The target is the zinc D-Ala-D-Ala carboxypeptidase from Bacteroidales.

Target sequence: MTPNFPLAELLRSPTAQFHSVSNLPGMDELNALMDLAVYLLQPLRNAAGCPVTVTSGYRSPQLNKIVNGAKNSQHMKGQAADCTAPCGADRLLDILQSLNIPFDQAILYRKRNFLHLSYNPSNNRRQIIIKK

Starting nanobody, numbered sequentially along its chain: EVQLVESGGGLVQTGGSLRLSCTASGSISNFLFIGWYRQVPGTQYELVAGIFSDDALLYEDSVKGRFTISRDNAKNTLYLQMNSLKPEDTGMYYCAGRVIGARRFSWGQGTQVTVSS

Modelled complex:
């Protein structure tokens, strides 16, 4: 997909495997995942200079229900990924802003130390939400 | 625009095998993703199997272990080996993919696969 974000990482879900649930995107969601990797995740990784790990990428509707995800979650549209990095989620957010990398939503979870990122080419709002 | 042309469909009995081919008019290595989709008329398209530019593979759960996707970059051809075919595998099979830099998928015209009991 991109050098640091193979499709397998964007689709990986130990939860889906445990529950024997499909986590296969449709055409539109695959297209969105490709945009997410190319225009957001890979540029952020290049600028960070450290590994960025996707802990939750695409979620099928069944998987999203199992993990109690939001009803209209961008993960179900292939538009979102939850990311961790050794440099910290705060640092990822700083890089995202200072390099003007396009994004729709960035949600920083400080206590859990991860960054939720979304990309929507028809509406990249650059919305930042900070949670404890 | 890249053209995709499928071949290899046909009628086969339950338990049989078919090999689908998809030939691209341009370099098949230029696809971010290329794969096989199937449809029974009146239903949505279902991803069967796909291969990414980094050789990552994706299979629909019901075909894992029975179907094998592969490509030959020198021949600009994508293959789907379908073994242990079941009546529920019946449908129109399309080759489809997204070229690097493109916003939309390119689609072939389809090849019919019919599995009789």
């Amino acid at each position: 997909m991109t050098p640091n974000f193979p499709l397998a990482e964007l689709l990986r879900s130990p939860t889906a495997q445990f529950h024997s649930v499909s986590n296969l995107p449709g055409m539109d969601e695959l297209n969105a995942l490709m945009d997410l990797a190319v225009y957001l995740l890979q540029p952020l990784r290049n600028a960070a200079g450290c590994p960025v790990t996707v802990t939750s990428g695409y979620r099928s509707p069944q998987l999203n229900k199992i993990v109690n995800g939001a009803k209209n979650s961008q993960h179900m549209k292939g538009q979102a990924a939850d990311c961790t990095a050794p440099c910290g989620a705060d640092r990822l957010l700083d890089i995202l802003q200072s390099l003007n990398i396009p994004f729709d939503q960035a949600i920083l979870y400080r206590k859990r130390n991860f960054l939720h990122l979304s990309y929507n080419p028809s509406n990249n709002r650059r919305q930042i939400i900070i949670k404890k | 625009e890249v053209q995709l042309v499928e071949s290899g469909g046909g009628l086969v009995q339950t338990g049989g095998s078919l090999r689908l081919s998809c030939t691209a008019s341009g370099s098949i290595s230029n696809f971010l993703f290329i794969g096989w989709y199937r449809q029974v008329p009146g239903t949505q398209y279902e991803l069967v199997a796909g291969i990414f530019s980094d050789d990552a593979l994706l299979y629909e759960d019901s075909v894992k272990g029975r179907f094998t996707i592969s490509r030959d970059n020198a021949k600009n051809t994508l293959y789907l080996q379908m073994n242990s075919l079941k009546p529920e595998d019946t449908g129109m099979y399309y080759c489809a993919g997204r070229v690097i830099g493109a916003r939309r998928f390119s689609w072939g015209q389809g090849t019919q696969v019919t599995v009789s009991s």

All structures and outcomes described here are computed predictions, and real binding may differ.

## Design 1: L58M

The binder with L58M is predicted to be a weaker hit than the starting design. Its L58, in CDR2, rests against target L7 and L24, whereas the methionine variant cannot be placed reliably on the target. A branched leucine may fit this nonpolar patch better than a flexible chain, and L58 stays.

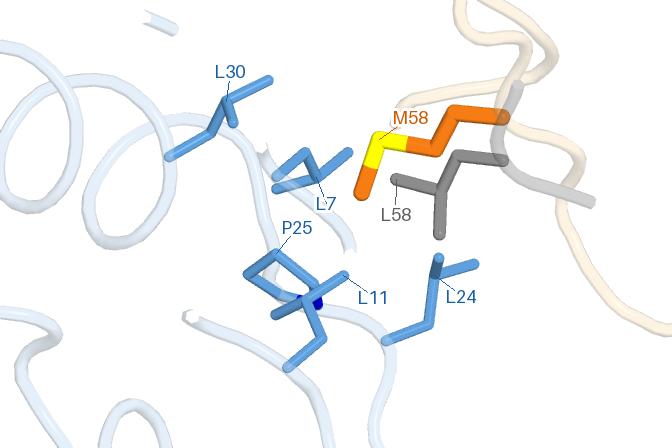
L58M beside target L7, L11, L24, P25 and L30, with the old side chain gray, the new one orange and target residues blue. Throughout, dashed lines are the polar contacts of just the one model drawn; the discussion ignores those that don't recur across predictions.

## Design 2: F33W

With F33W, the binder is expected to underperform the starting design. F33, in CDR1, lies against L30 and M34 of a target helix. Tryptophan leaves the binding orientation uncertain, perhaps because its larger ring is hard to accommodate there. The change is dropped.

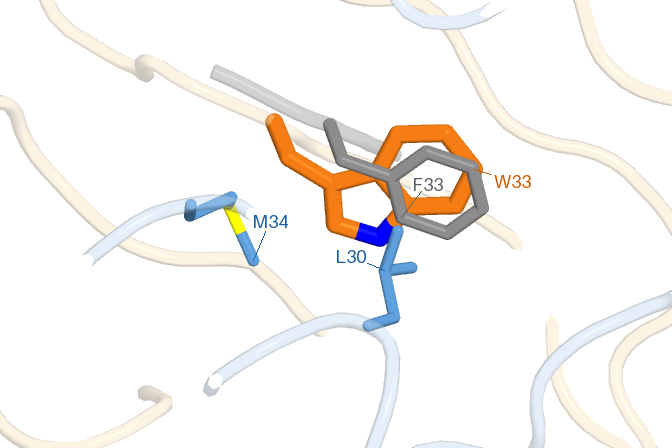
F33W with target L30 and M34.

## Design 3: L32M

Introducing L32M raises predicted binding. At this CDR1 position leucine meets only target M34, while methionine also reaches target M1 and V38. The longer, unbranched side chain probably covers more of this hydrophobic surface. This variant becomes the working design.

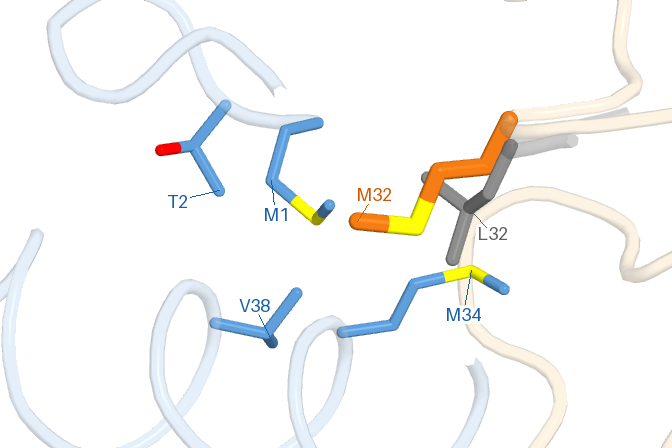
L32M near target M1, T2, M34 and V38.

## Design 4: F33V

F33V gives a much weaker modelled hit than the working design. The binder's phenylalanine covers target L30 and M34, and with valine no dependable complex emerges. Valine is also nonpolar but probably too short to span these residues, so F33 is retained.

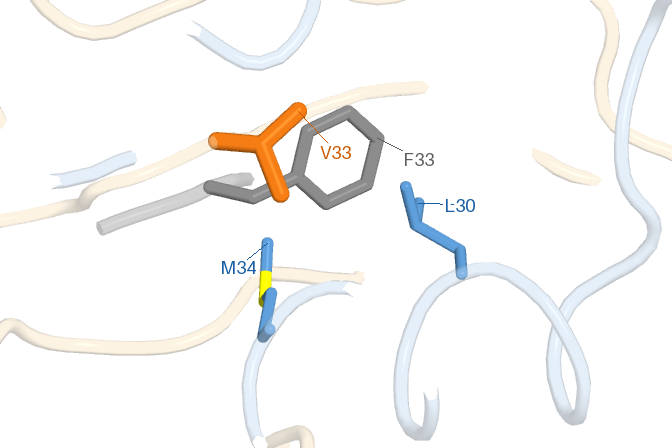
F33V beside target L30 and M34.

## Design 5: F52A

The binder with F52A is predicted to outbind the working design by a wide margin. F52, in CDR2, touches target M1, L7 and L30, of which alanine keeps only L7. However, binder F33 now reaches L7 too, and binder D54 settles against target P6 and hydrogen-bonds to the L7 backbone. Removing the ring seems to let its neighbours approach the target. F52A joins L32M in the working design.

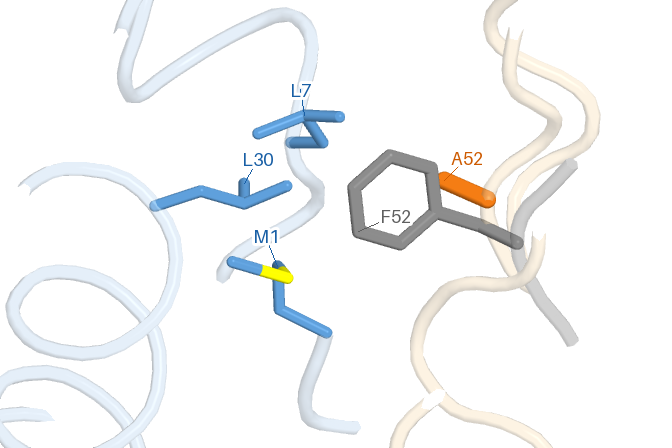
F52A with target M1, L7 and L30.

## Design 6: D54I

Introducing D54I sharply lowers computed binding. This CDR2 position loses its contact with target P6 and its hydrogen bond to the L7 backbone, and isoleucine finds no lasting partner. Binder D55 takes over the P6 contact, which suggests that the main loss is the hydrogen bond, something a hydrocarbon side chain cannot supply. D54 is kept.

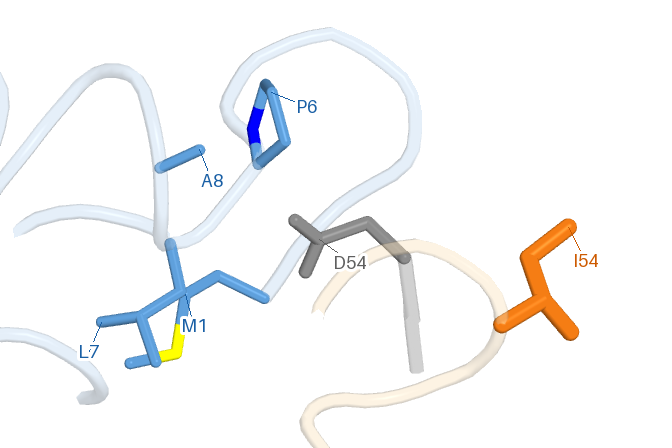
D54I near target M1, P6, L7 and A8.

## Design 7: F33D

The F33D binder is a far weaker predicted hit than the working design. F33 now sits among target L7, L30 and M34, and the aspartate variant has no well-defined placement. Burying a charge among these nonpolar residues would likely be costly, as would losing the ring. The change is discarded.

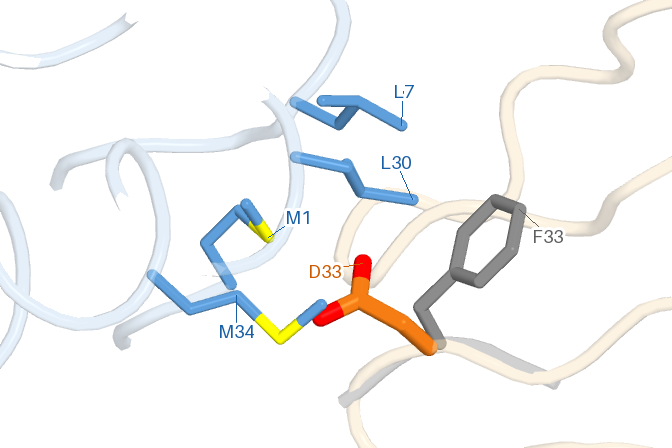
F33D laid onto the earlier design's pose, with target M1, L7, L30 and M34.

## Design 8: R98S

With R98S, the binder is expected to fall far short of the working design. R98, in CDR3, hydrogen-bonds to the backbone and side chain of target N31, lies along M34 and forms a salt bridge with D35. Serine yields no trustworthy complex, plausibly because it has neither the reach nor the charge. R98 remains.

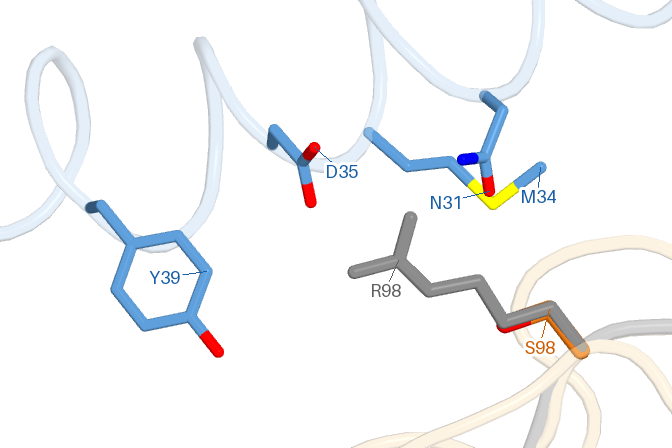
R98S laid onto the earlier design's pose, with target N31, M34, D35 and Y39.

## Design 9: Y59F

Introducing Y59F leaves predicted binding about the same. Either ring at this CDR2 position only grazes target L24, so the tyrosine hydroxyl appears to add little to the interface. The working design keeps Y59.

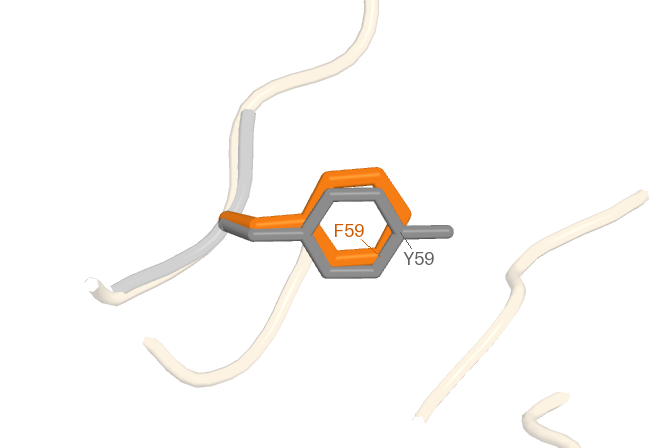
Y59F, with no target residue close enough to be drawn.

## Design 10: R103L

R103L makes a weaker modelled hit than the working design. The CDR3 arginine leans on target Y39, whereas leucine merely brushes Y39 and N31. Binder D54 gains a hydrogen bond to the target A8 backbone, but binder M32 loses target M1. Arginine's length and flat, charged tip may suit the aromatic ring better, and it stays.

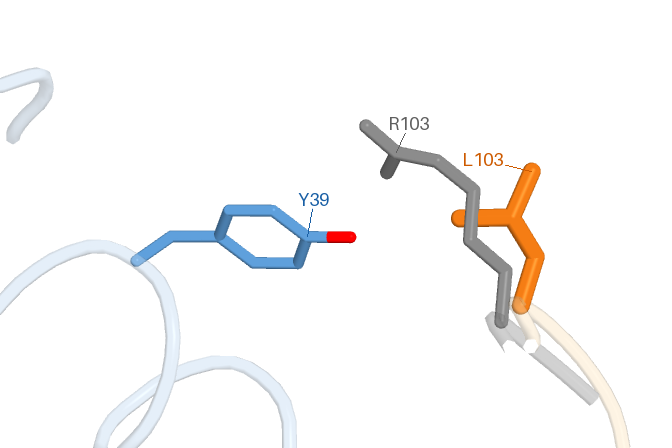
R103L beside target Y39.

## Design 11: R98G

The binder with R98G is predicted to underperform the working design severely. Glycine has no side chain to replace arginine's interactions with target N31, M34 and D35, and it may also loosen CDR3. The variant finds no convincing position on the target and is set aside.

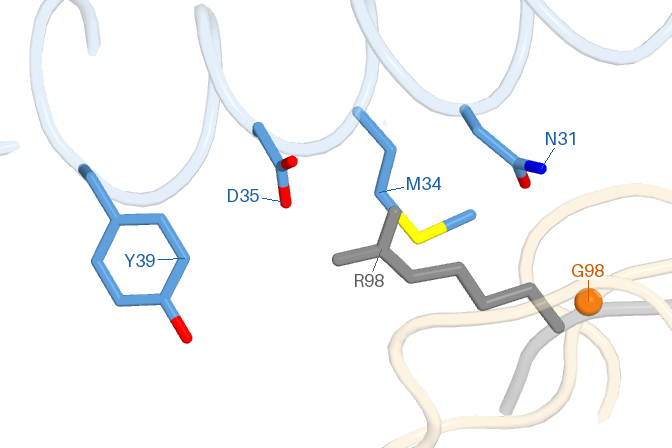
R98G with target N31, M34, D35 and Y39.

## Design 12: A52L

Introducing A52L greatly reduces expected binding. Leucine touches target L7 as alanine does, but binder F33 and L58 lose contact with L7, and binder D54 loses its hydrogen bond to that residue's backbone. As with the original phenylalanine, bulk here appears to hold the neighbours away. A52 is retained.

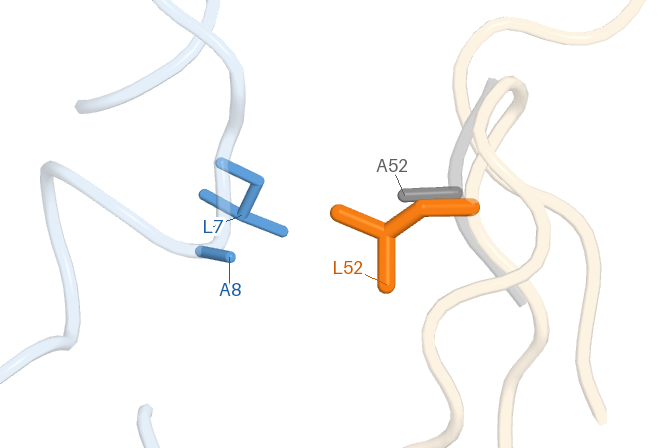
A52L near target L7 and A8.

## Design 13: M32V

The M32V binder is computed to be a much weaker hit than the working design. Valine keeps target M1 and M34 but misses V38. Binder S53 also loses its hydrogen bond to the target M1 backbone, and binder R103 parts from target Y39. Leucine missed V38 too, so reach seems to matter here, and M32 stays.

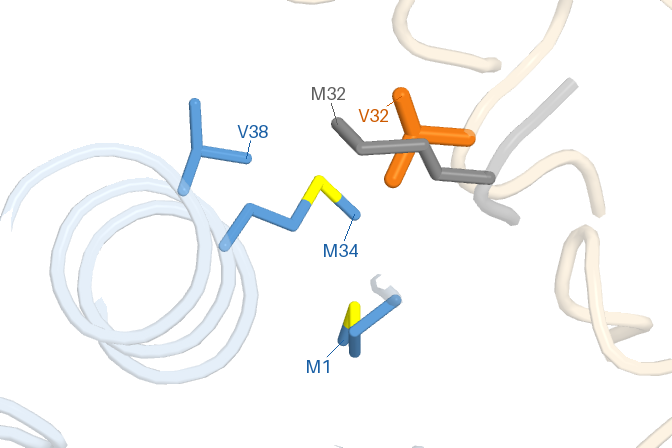
M32V with target M1, M34 and V38.

## Design 14: S53P

With S53P, the binder trails the working design badly in the prediction. The CDR2 serine hydrogen-bonds to the target M1 backbone, while proline makes no persistent contact. Binder D54 also loses its hold on target P6 and L7. Proline cannot donate a hydrogen bond and restricts the backbone, which may distort the loop. S53 is kept.

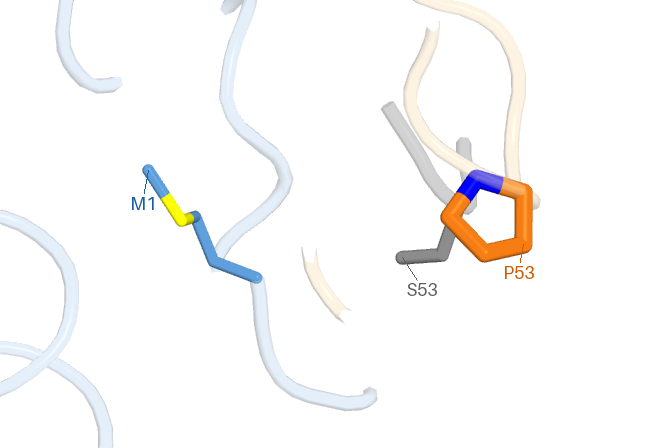
S53P beside target M1.

## Design 15: R98Y

Introducing R98Y strongly lowers modelled binding. Tyrosine touches target N31 and M34 and hydrogen-bonds to D35, but the salt bridge and the hydrogen bonds to N31 disappear, and binder F105 loses target M34. A large neutral side chain apparently cannot stand in for arginine, so the change is dropped.

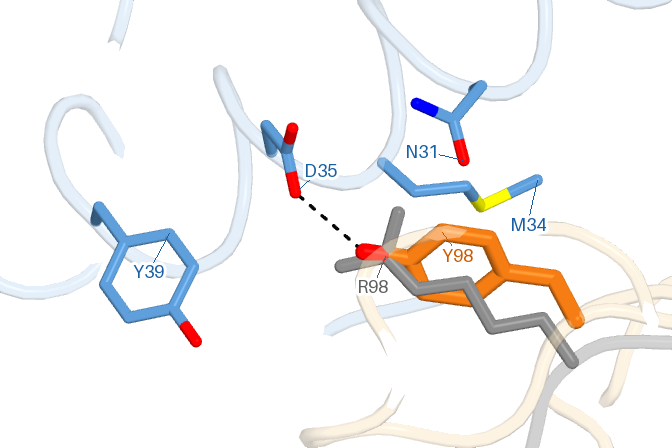
R98Y near target N31, M34, D35 and Y39.

## Design 16: L58V

L58V gives a far weaker predicted hit than the working design. The binder's leucine now spans target L7, L11 and L24, while the shorter valine reaches only L24. Together with the methionine result, this suggests that both length and shape matter. L58 remains.

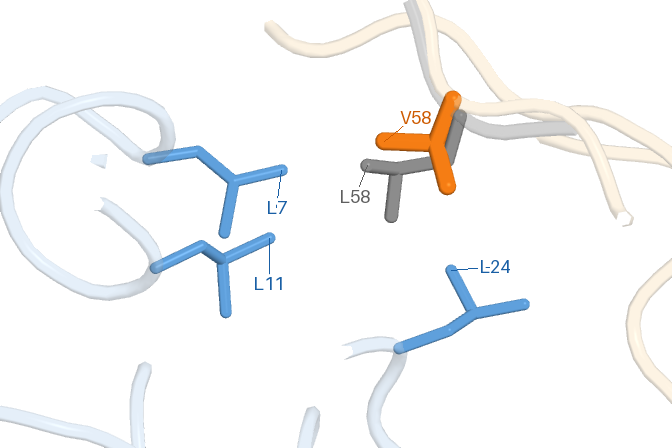
L58V with target L7, L11 and L24.

## Design 17: R98H

The binder with R98H is expected to underperform the working design by a large margin. Arginine engages target N31, M34 and D35, but the histidine variant has no reliable binding geometry. Histidine is shorter and mostly uncharged at neutral pH, which probably makes it a poor partner for D35. R98 is retained.

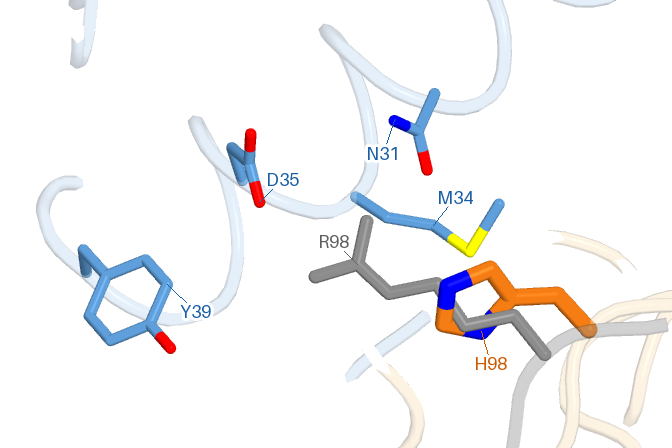
R98H beside target N31, M34, D35 and Y39.

## Design 18: F105N

Introducing F105N raises predicted binding. F105, in CDR3, lies against target L30, N31 and M34, whereas asparagine only skims M27 and N31. Elsewhere, binder Y45 meets target M27, binder D54 hydrogen-bonds to the target A8 backbone, and binder L58 reaches target P25. Asparagine's own contacts do not explain the gain, though the smaller residue may let the binder seat differently. The change is carried forward.

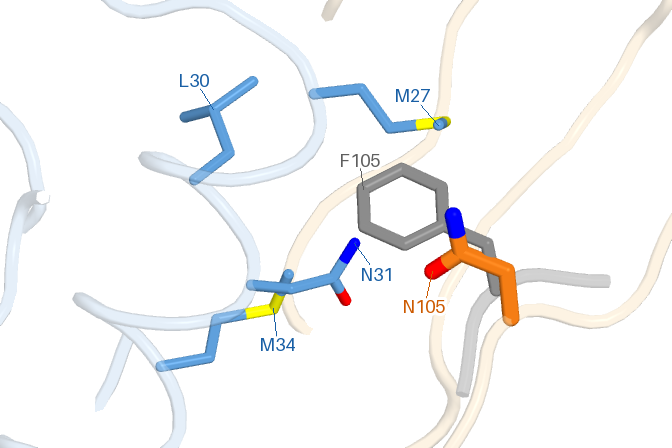
F105N with target M27, L30, N31 and M34.

## What the target asks of a binder

The best design overall is L32M+F52A+F105N, which is predicted to bind far better than the starting nanobody and has a confidently modelled interface.

Final sequence: EVQLVESGGGLVQTGGSLRLSCTASGSISNFMFIGWYRQVPGTQYELVAGIASDDALLYEDSVKGRFTISRDNAKNTLYLQMNSLKPEDTGMYYCAGRVIGARRNSWGQGTQVTVSS

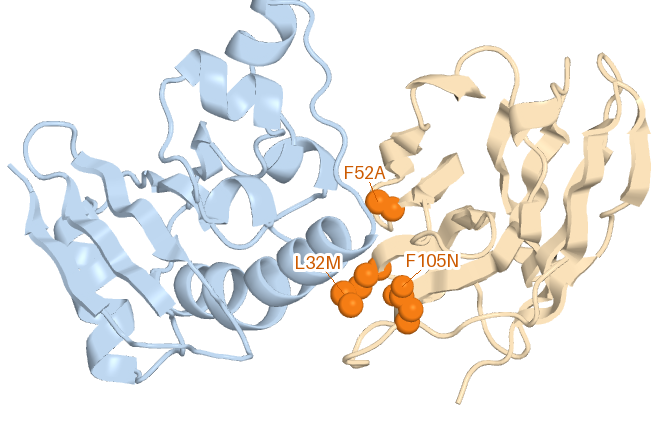
The final complex, with the target pale blue, the binder pale orange and the side chains of L32M+F52A+F105N as orange spheres.

The predictions favor well-fitted hydrophobic side chains at the centre of the interface: binder M32 on target M34 and V38, binder F33 among target L7, L30 and M34, and binder L58 on the patch around target L7, L11 and L24. The binder's framework residues Y37, Y45 and W107 meet target M27, although none is varied here.

Around this core, the predictions favor specific polar partners. Binder R98 pairs with target D35 and the N31 backbone, and every replacement tried fares far worse. Binder S53 hydrogen-bonds to the target backbone at M1, as binder D54 does at L7 and A8, while binder R103 rests on target Y39.

Predicted binding also benefits from less bulk in places, with alanine preferred at binder position 52 and asparagine over phenylalanine at 105, even though each touches less of the target. The changes to avoid, on these predictions, are large residues at binder position 52, shorter ones at 32, 33 or 58, tryptophan or aspartate at 33, methionine at 58, and loss of the polar side chains at 53, 54, 98 and 103.